Side-chain changes in a nanobody directed at an FHA domain-containing protein

The target was an FHA domain-containing protein from Chloroflexota, possibly a single domain of it: MSKSNGEISITFMSGPRDGEKIPFDQPGRGKERIITIGRRETCDIHLGSDNQVSRLHARLGCESVEVTASESVTSPYMLQFWLEDGGSRNGTFIEKNPEPIKQRITLRPGTLFRIGRTWLRLDVPLTFDS

The starting binder was a nanobody, numbered here sequentially along its chain: QVQLVESGGGLVQAGGSLRLSCAVSGRTFSLNAYGWFRQAPGKEREFVAGIRWSTGSTYVADSAKGRFTISRDNAKNSVYLQMDSLKPEDTALYYCAATFGGSDPRSQEDGFWAYWGQGTQVTVSS

In silico complex, binder last:
């Protein structure tokens, strides 16, 4: 599918927006993209109707990092992801972990996380698409 | 993305038994726990029982302890609530719910439960 090539997205996994995807461009090589999540209208993921969400609740980072190998590989860039709570009143949760995150954590594609009343999933396109 | 369909409700005399079923379909592989809730007319919805899918660990509300048992069938993608020694105060609409979260299912935080069924009526006559 041409829609998924080269884009990352955040997918709503609960609530009235269940199934909605918000696409984001990958960062340029060696660059970082930060996706803001919160109740403030300027957040990239705007959760304005949820009074359990802080204005700048959380940040999701996507970094394009050079992979350095010993000798026999070209120097490709890979995407790395992280999630960080923004000092929110109610916390940011990742799947299965009963406690809110307390520091920046590495986020794997497909991981679900909760902001207020909303479950979200990080989606990354397939790199070996035939 | 996930659908929950309850069945097995009905009218039963006090002291009787019913078994509720919750058929789970859709993209279920990330779901971590399931629960049963109930709501009587004019009252708030309350937790009845919960089960962690991966471990089979169960949680039962005090009002149902010793009388209700939650169980699962992985092959049928189903969750069950066996209700024994039913009382008129058990009369309610019973809901199945599912979550991705790892917190105690009894916590009932708003938004923790991602999916809800439509409910099945249980009526216990005296």
């Amino acid at each position: 599918m041409s829609k998924s090539n080269g884009e990352i997205s955040i997918t709503f996994m609960s609530g009235p927006r269940d199934g909605e995807k918000i696409p984001f461009d990958q960062p340029g090589r060696g660059k970082e993209r930060i996706i803001t999540i919160g109740r403030r209208e300027t957040c990239d993921i705007h959760l304005g109707s949820d009074n359990q969400v802080s204005r700048l609740h959380a940040r999701l980072g996507c970094e394009s990092v050079e992979v350095t190998a010993s000798e026999s590989v070209t120097s490709p860039y890979m995407l790395q992801f992280w999630l960080e709570d923004g000092g929110s009143r109610n916390g940011t949760f990742i799947e299965k972990n009963p406690e809110p995150i307390k520091q920046r954590i590495t986020l794997r594609p497909g991981t679900l996380f909760r902001i207020g009343r909303t479950w979200l999933r990080l989606d990354v396109p397939l790199t070996f698409d035939s | 993305q996930v659908q929950l369909v309850e069945s097995g409700g009905g009218l039963v005399q006090a002291g009787g038994s019913l078994r509720l079923s919750c058929a789970v379909s859709g993209r279920t592989f990330s779901l971590n726990a399931y629960g049963w809730f109930r709501q009587a007319p004019g009252k708030e919805r309350e937790f009845v029982a919960g089960i962690r899918w991966s471990t089979g660990s169960t949680y039962v509300a005090d009002s149902a302890k010793g009388r209700f048992t939650i169980s699962r069938d992985n092959a049928k993608n189903s969750v069950y609530l066996q209700m024994d020694s039913l009382k008129p105060e058990d009369t309610a609409l019973y809901y199945c719910a599912a979550t991705f979260g790892g917190s105690d299912p009894r916590s009932q935080e708003d938004g923790f439960w991602a999916y809800w069924g439509q409910g099945t009526q249980v009526t216990v006559s005296s």

Every structure and effect described below came from computational prediction, not from measurement.

The first candidate had alanine in place of Gly101 and methionine in place of Phe112, both in the binder's CDR3 loop, and its predicted affinity turned out far lower than the starting design's. Gly101 had grazed the target's Lys96 and Trp119, and the backbone of Phe112 had hydrogen-bonded to that tryptophan. The variant could not be placed reliably on the target, so neither change could be singled out.

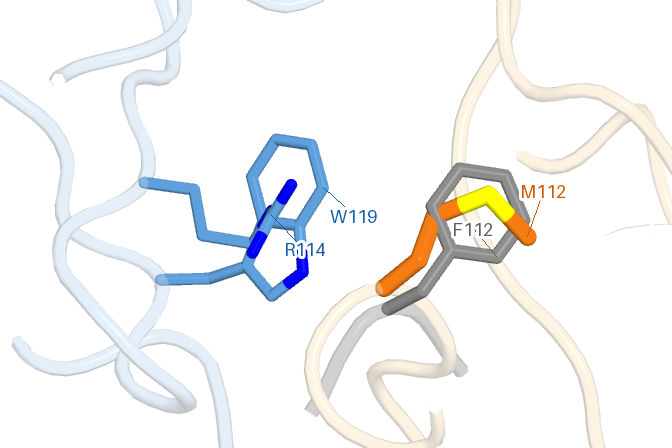
Methionine in place of binder Phe112 near target Arg114 and Trp119, with the old side chain gray, the new one orange and target residues blue. The close-ups each come from a single predicted structure, whose polar contacts are dashed; the discussion ignores those that don't recur across predictions.

Threonine in place of Gly102, with tyrosine in place of Phe112, greatly weakened the binder's modelled interaction. Gly102 had lain lightly against the target loop from Lys96 to Pro98. A branched side chain may have suited that spot poorly, but no dependable complex emerged to separate its effect from the tyrosine's.

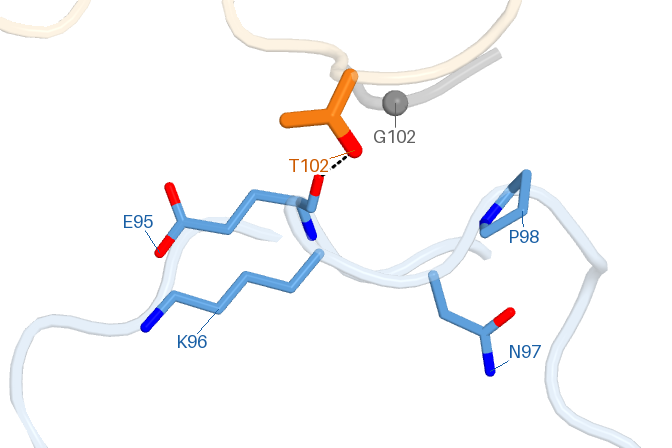
Threonine in place of binder Gly102, beside target Glu95, Lys96, Asn97 and Pro98.

Relative to the running best, isoleucine in place of Thr99 and phenylalanine in place of Ala114 sharply reduced predicted binding. Both original CDR3 residues had skirted the target's Trp119, and the alanine also its Ser14 and Gly15. Crowding was plausible, although the variant's placement was too uncertain to show it.

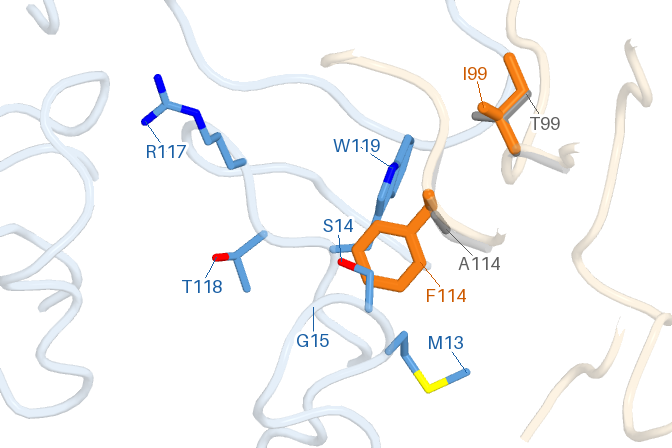
Isoleucine and phenylalanine in place of binder Thr99 and Ala114, laid onto the earlier pose near target Ser14, Gly15 and Trp119.

With tryptophan alone in place of the binder's Phe100, computed affinity appeared far lower. The phenylalanine had rested on a hydrophobic patch formed by the target's Met13, Leu112 and Trp119, and shared a backbone hydrogen bond with its Lys96. No credible bound arrangement remained, suggesting that the patch could not accommodate the larger ring.

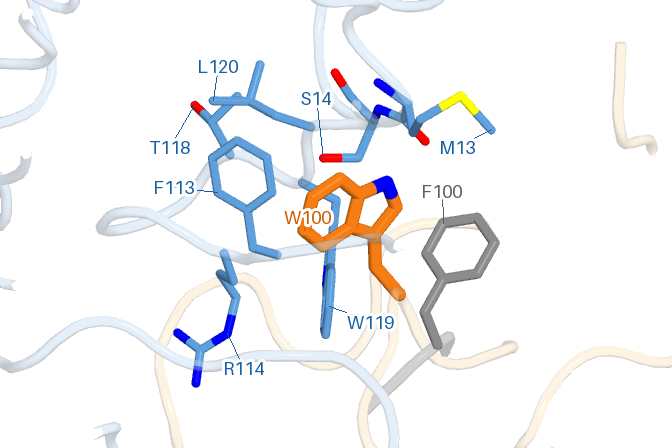
Tryptophan in place of binder Phe100, laid onto the earlier pose near target Met13, Arg114 and Trp119.

The binder next received isoleucine in place of Gly101 and asparagine in place of Tyr115. Severe impairment of predicted binding followed, with no well-defined complex. Tyr115, in CDR3, had hydrogen-bonded to the target's Asp18 and Met13 backbone. The shorter asparagine might not have reached them, though the isoleucine could equally have been responsible.

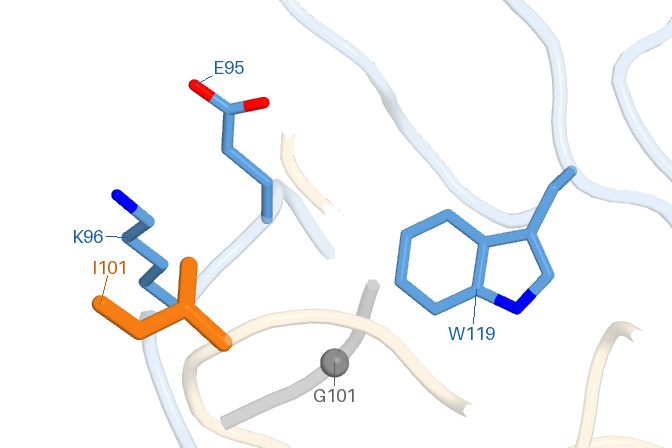
Isoleucine in place of binder Gly101, laid onto the earlier pose near target Glu95, Lys96 and Trp119.

With tryptophan in place of Glu109 and histidine in place of Tyr115, both in CDR3, predicted affinity turned out higher. Position 109 exchanged a salt bridge with the target's Arg114 for packing against its Gln52 and Arg117, whose flat polar groups can lie against an aromatic ring. Histidine kept the hydrogen bond to the target's Met13 backbone but not that to Asp18. Elsewhere, binder Asp104 and Arg106 engaged target Pro98, while binder Ser103 and Gly111 lost hydrogen bonds. Neither change could be credited alone, and both passed into the running best.

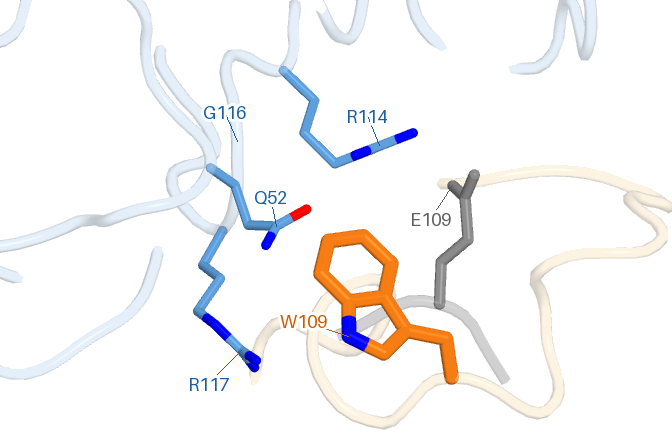
Tryptophan in place of binder Glu109, with target Gln52, Arg114 and Arg117.

The effect of tryptophan in place of Asp110 and glycine in place of Ala114 was to weaken the binder's modelled interaction greatly, leaving its position unresolved. Asp110 had formed a salt bridge with the target's Arg117, and Ala114 had by now settled against its Trp119. Removing either the charge or the methyl group could have been costly.

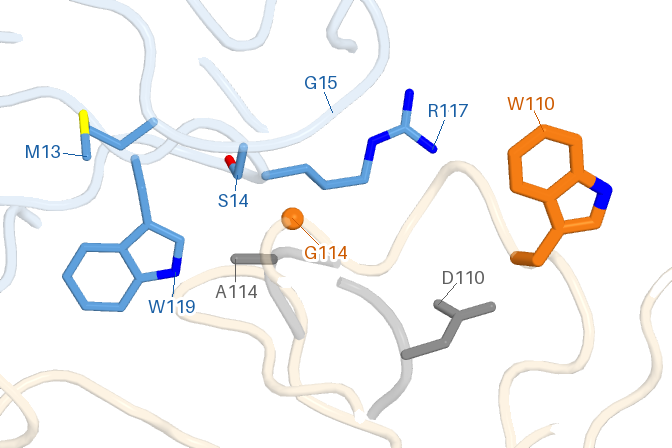
Tryptophan and glycine in place of binder Asp110 and Ala114, with target Ser14, Arg117 and Trp119.

A candidate with phenylalanine in place of Gly101 and tyrosine in place of His115 reduced predicted binding relative to the running best. The phenylalanine lay against the target's Glu95, Lys96, Leu112 and Trp119, and the tyrosine regained the hydrogen bond to its Asp18. However, the binder shifted, and its Asn32 and Asp104 parted from target Lys96 and Pro98, respectively. These mixed contacts did not clearly explain the decline, and the candidate was set aside.

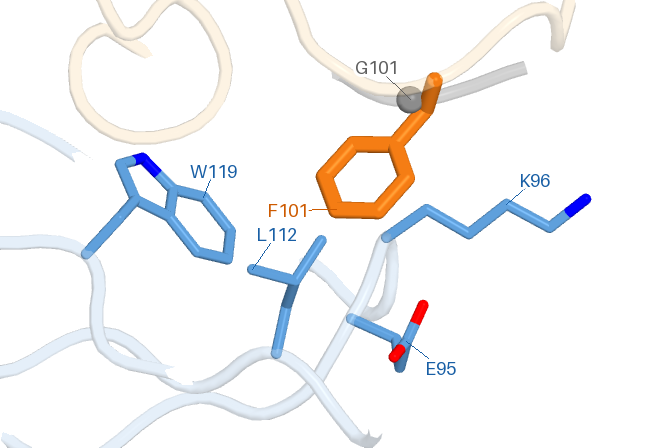
Phenylalanine in place of binder Gly101 near target Glu95, Lys96, Leu112 and Trp119, with the old binder laid onto the new pose.

With phenylalanine in place of Gly101 and glutamine in place of Trp109, computed affinity emerged higher than that of the running best. The phenylalanine met the same residues as before, while the glutamine leaned on the target's Phe93. The binder shifted again: its Arg27 left the like-charged target Arg121 for a salt bridge with Asp18, and its Gln108 reached the target's Lys96 backbone and Pro98. Both changes were kept. Since Phe101 had also appeared in a poorer candidate, the outcome apparently depended on the residues at 109 and 115.

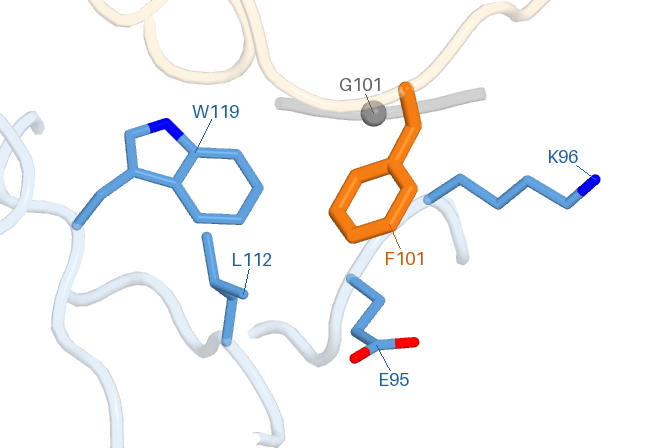
Phenylalanine in place of binder Gly101 beside target Glu95, Lys96, Leu112 and Trp119, with the previous binder superimposed on the new pose.

The binder was then given glutamine in place of Phe100 and glycine in place of Gln108. A large loss of predicted binding followed, and no trustworthy complex was found. The changes removed both the ring on the target's hydrophobic patch and the side chain beside its Pro98, and either loss may have mattered.

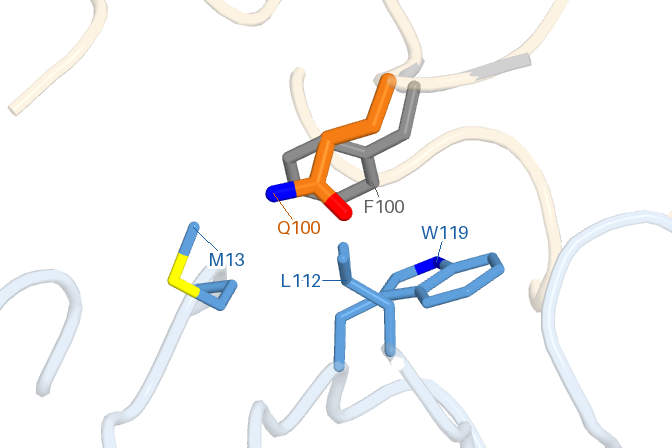
Glutamine in place of binder Phe100, laid onto the earlier pose near target Met13, Leu112 and Trp119.

Predicted affinity with glutamate in place of Arg52, in the binder's CDR2, turned out higher. Neither residue touched the target consistently, although binder Gln109 gained a hydrogen bond to target Arg114. The charge reversal may have suited a site bearing lysine and arginines, or influenced CDR3 indirectly, but direct contacts offered no explanation. The change was carried forward.

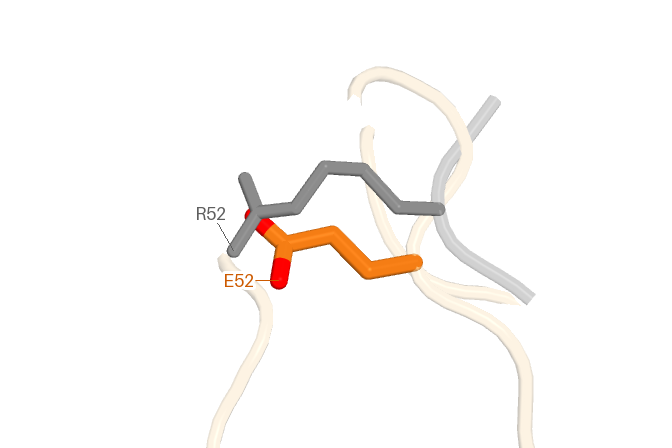
Glutamate in place of binder Arg52, with no target residue close enough to be drawn.

Tyrosine in place of the binder's Phe100 greatly weakened the modelled interaction. The ring still covered the target's Met13, Leu112 and Trp119, and the residue even added a hydrogen bond to the Met13 backbone. Yet binder Gln108 lost its hold on target Lys96 and Pro98, and binder Phe112 came away from that lysine. Accommodating the hydroxyl perhaps disturbed the rest of the loop.

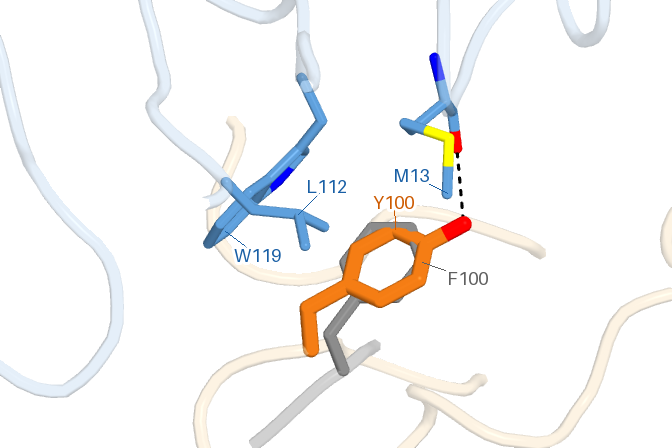
Tyrosine in place of binder Phe100, with target Met13, Leu112 and Trp119.

Compared with the running best, glutamine in place of the binder's Gly102 reduced predicted binding. Like the glycine, it only brushed the target's Lys96. Binder Gly111 gained a backbone hydrogen bond to target Arg114, but binder Gln108 and Phe112 lost their packing against target Pro98 and Trp119, respectively. Glycine's flexibility may have helped the loop to seat.

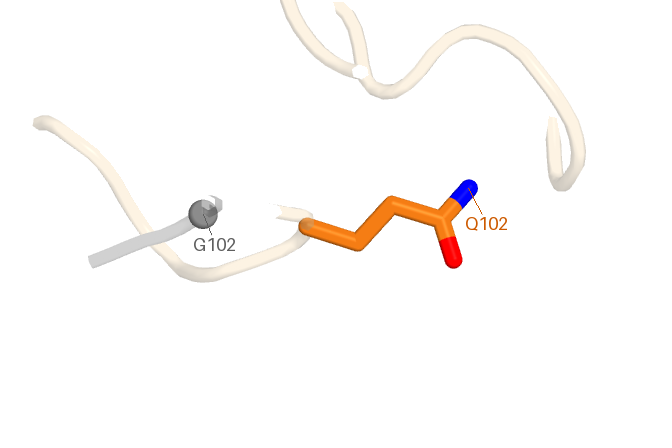
Glutamine in place of binder Gly102, with no target residue near enough to be shown.

With glycine in place of Ser30 in CDR1 and tyrosine in place of Thr99 in CDR3, computed affinity appeared much lower. Position 30 lost a faint contact with the target's Met13, while the tyrosine pressed against its Trp119. Binder Gln108 and Gln109 lost contacts with target Lys96, Pro98 and Phe93. Bulk at 99 may have displaced the loop, although it was never tested alone.

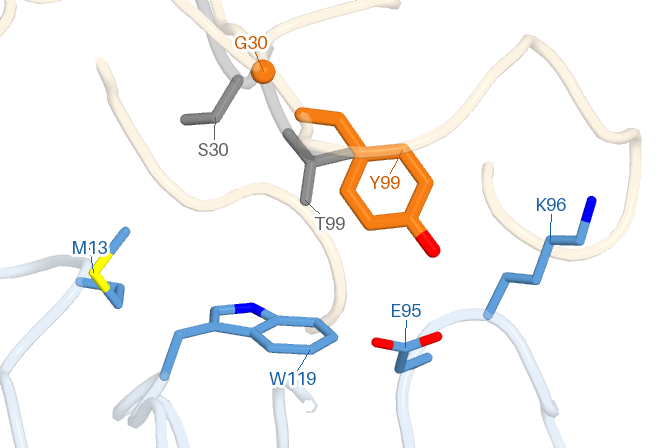
Glycine and tyrosine in place of binder Ser30 and Thr99, with target Met13, Lys96 and Trp119.

The binder was changed by isoleucine in place of Phe100 and phenylalanine in place of Ser107. Predicted binding suffered heavily, and the bound arrangement became uncertain. Isoleucine, though hydrophobic, lacked a flat ring for the target's patch, while phenylalanine may have been too large where the serine had met target Pro98.

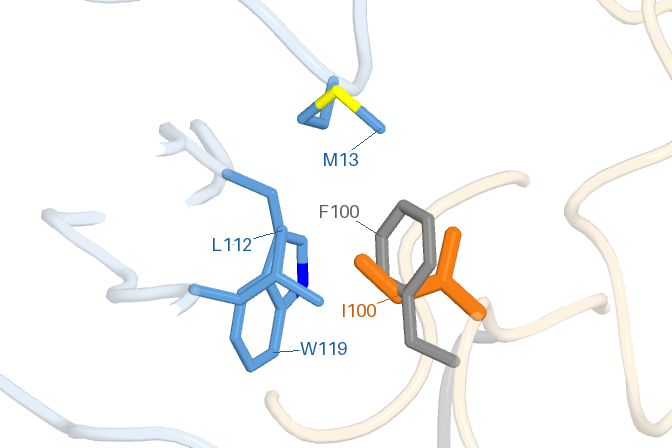
Isoleucine in place of binder Phe100, with target Met13, Leu112 and Trp119.

The best design overall carried Glu52, Phe101, Gln109 and His115, and was predicted to bind far better than the start, through a confidently modelled interface: QVQLVESGGGLVQAGGSLRLSCAVSGRTFSLNAYGWFRQAPGKEREFVAGIEWSTGSTYVADSAKGRFTISRDNAKNSVYLQMDSLKPEDTALYYCAATFFGSDPRSQQDGFWAHWGQGTQVTVSS

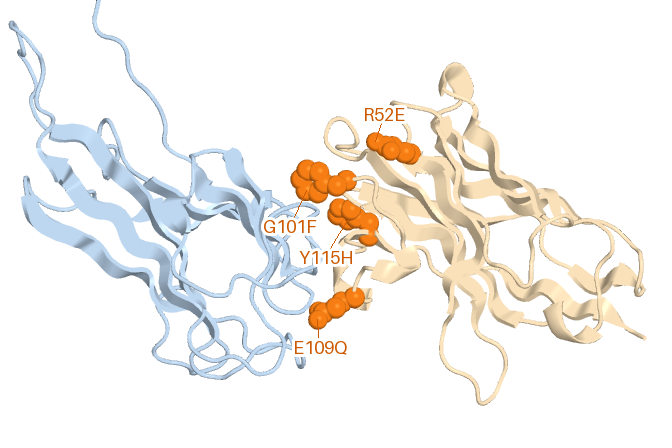
The whole final complex, with the target pale blue, the binder pale orange and side chains that differ from the start as orange spheres.

The predictions favored a binder whose CDR3 covered the target's Met13, Leu112 and Trp119, with phenylalanines at 100, 101 and 112 and a small alanine at 114. Around this core they favored polar binder residues: Ser107 and Gln108 by target Pro98, Gln109 by target Phe93 and Arg114, His115 by target Ser14, and Arg27 paired with target Asp18. Away from direct contact, glutamate was preferred to arginine at 52. They disfavored replacing Phe100, even with another aromatic residue, and adding a side chain at 102. On the weaker evidence of paired changes, they also disfavored bulk at 99, 107 or 114 and the loss of binder Asp110 or Phe112.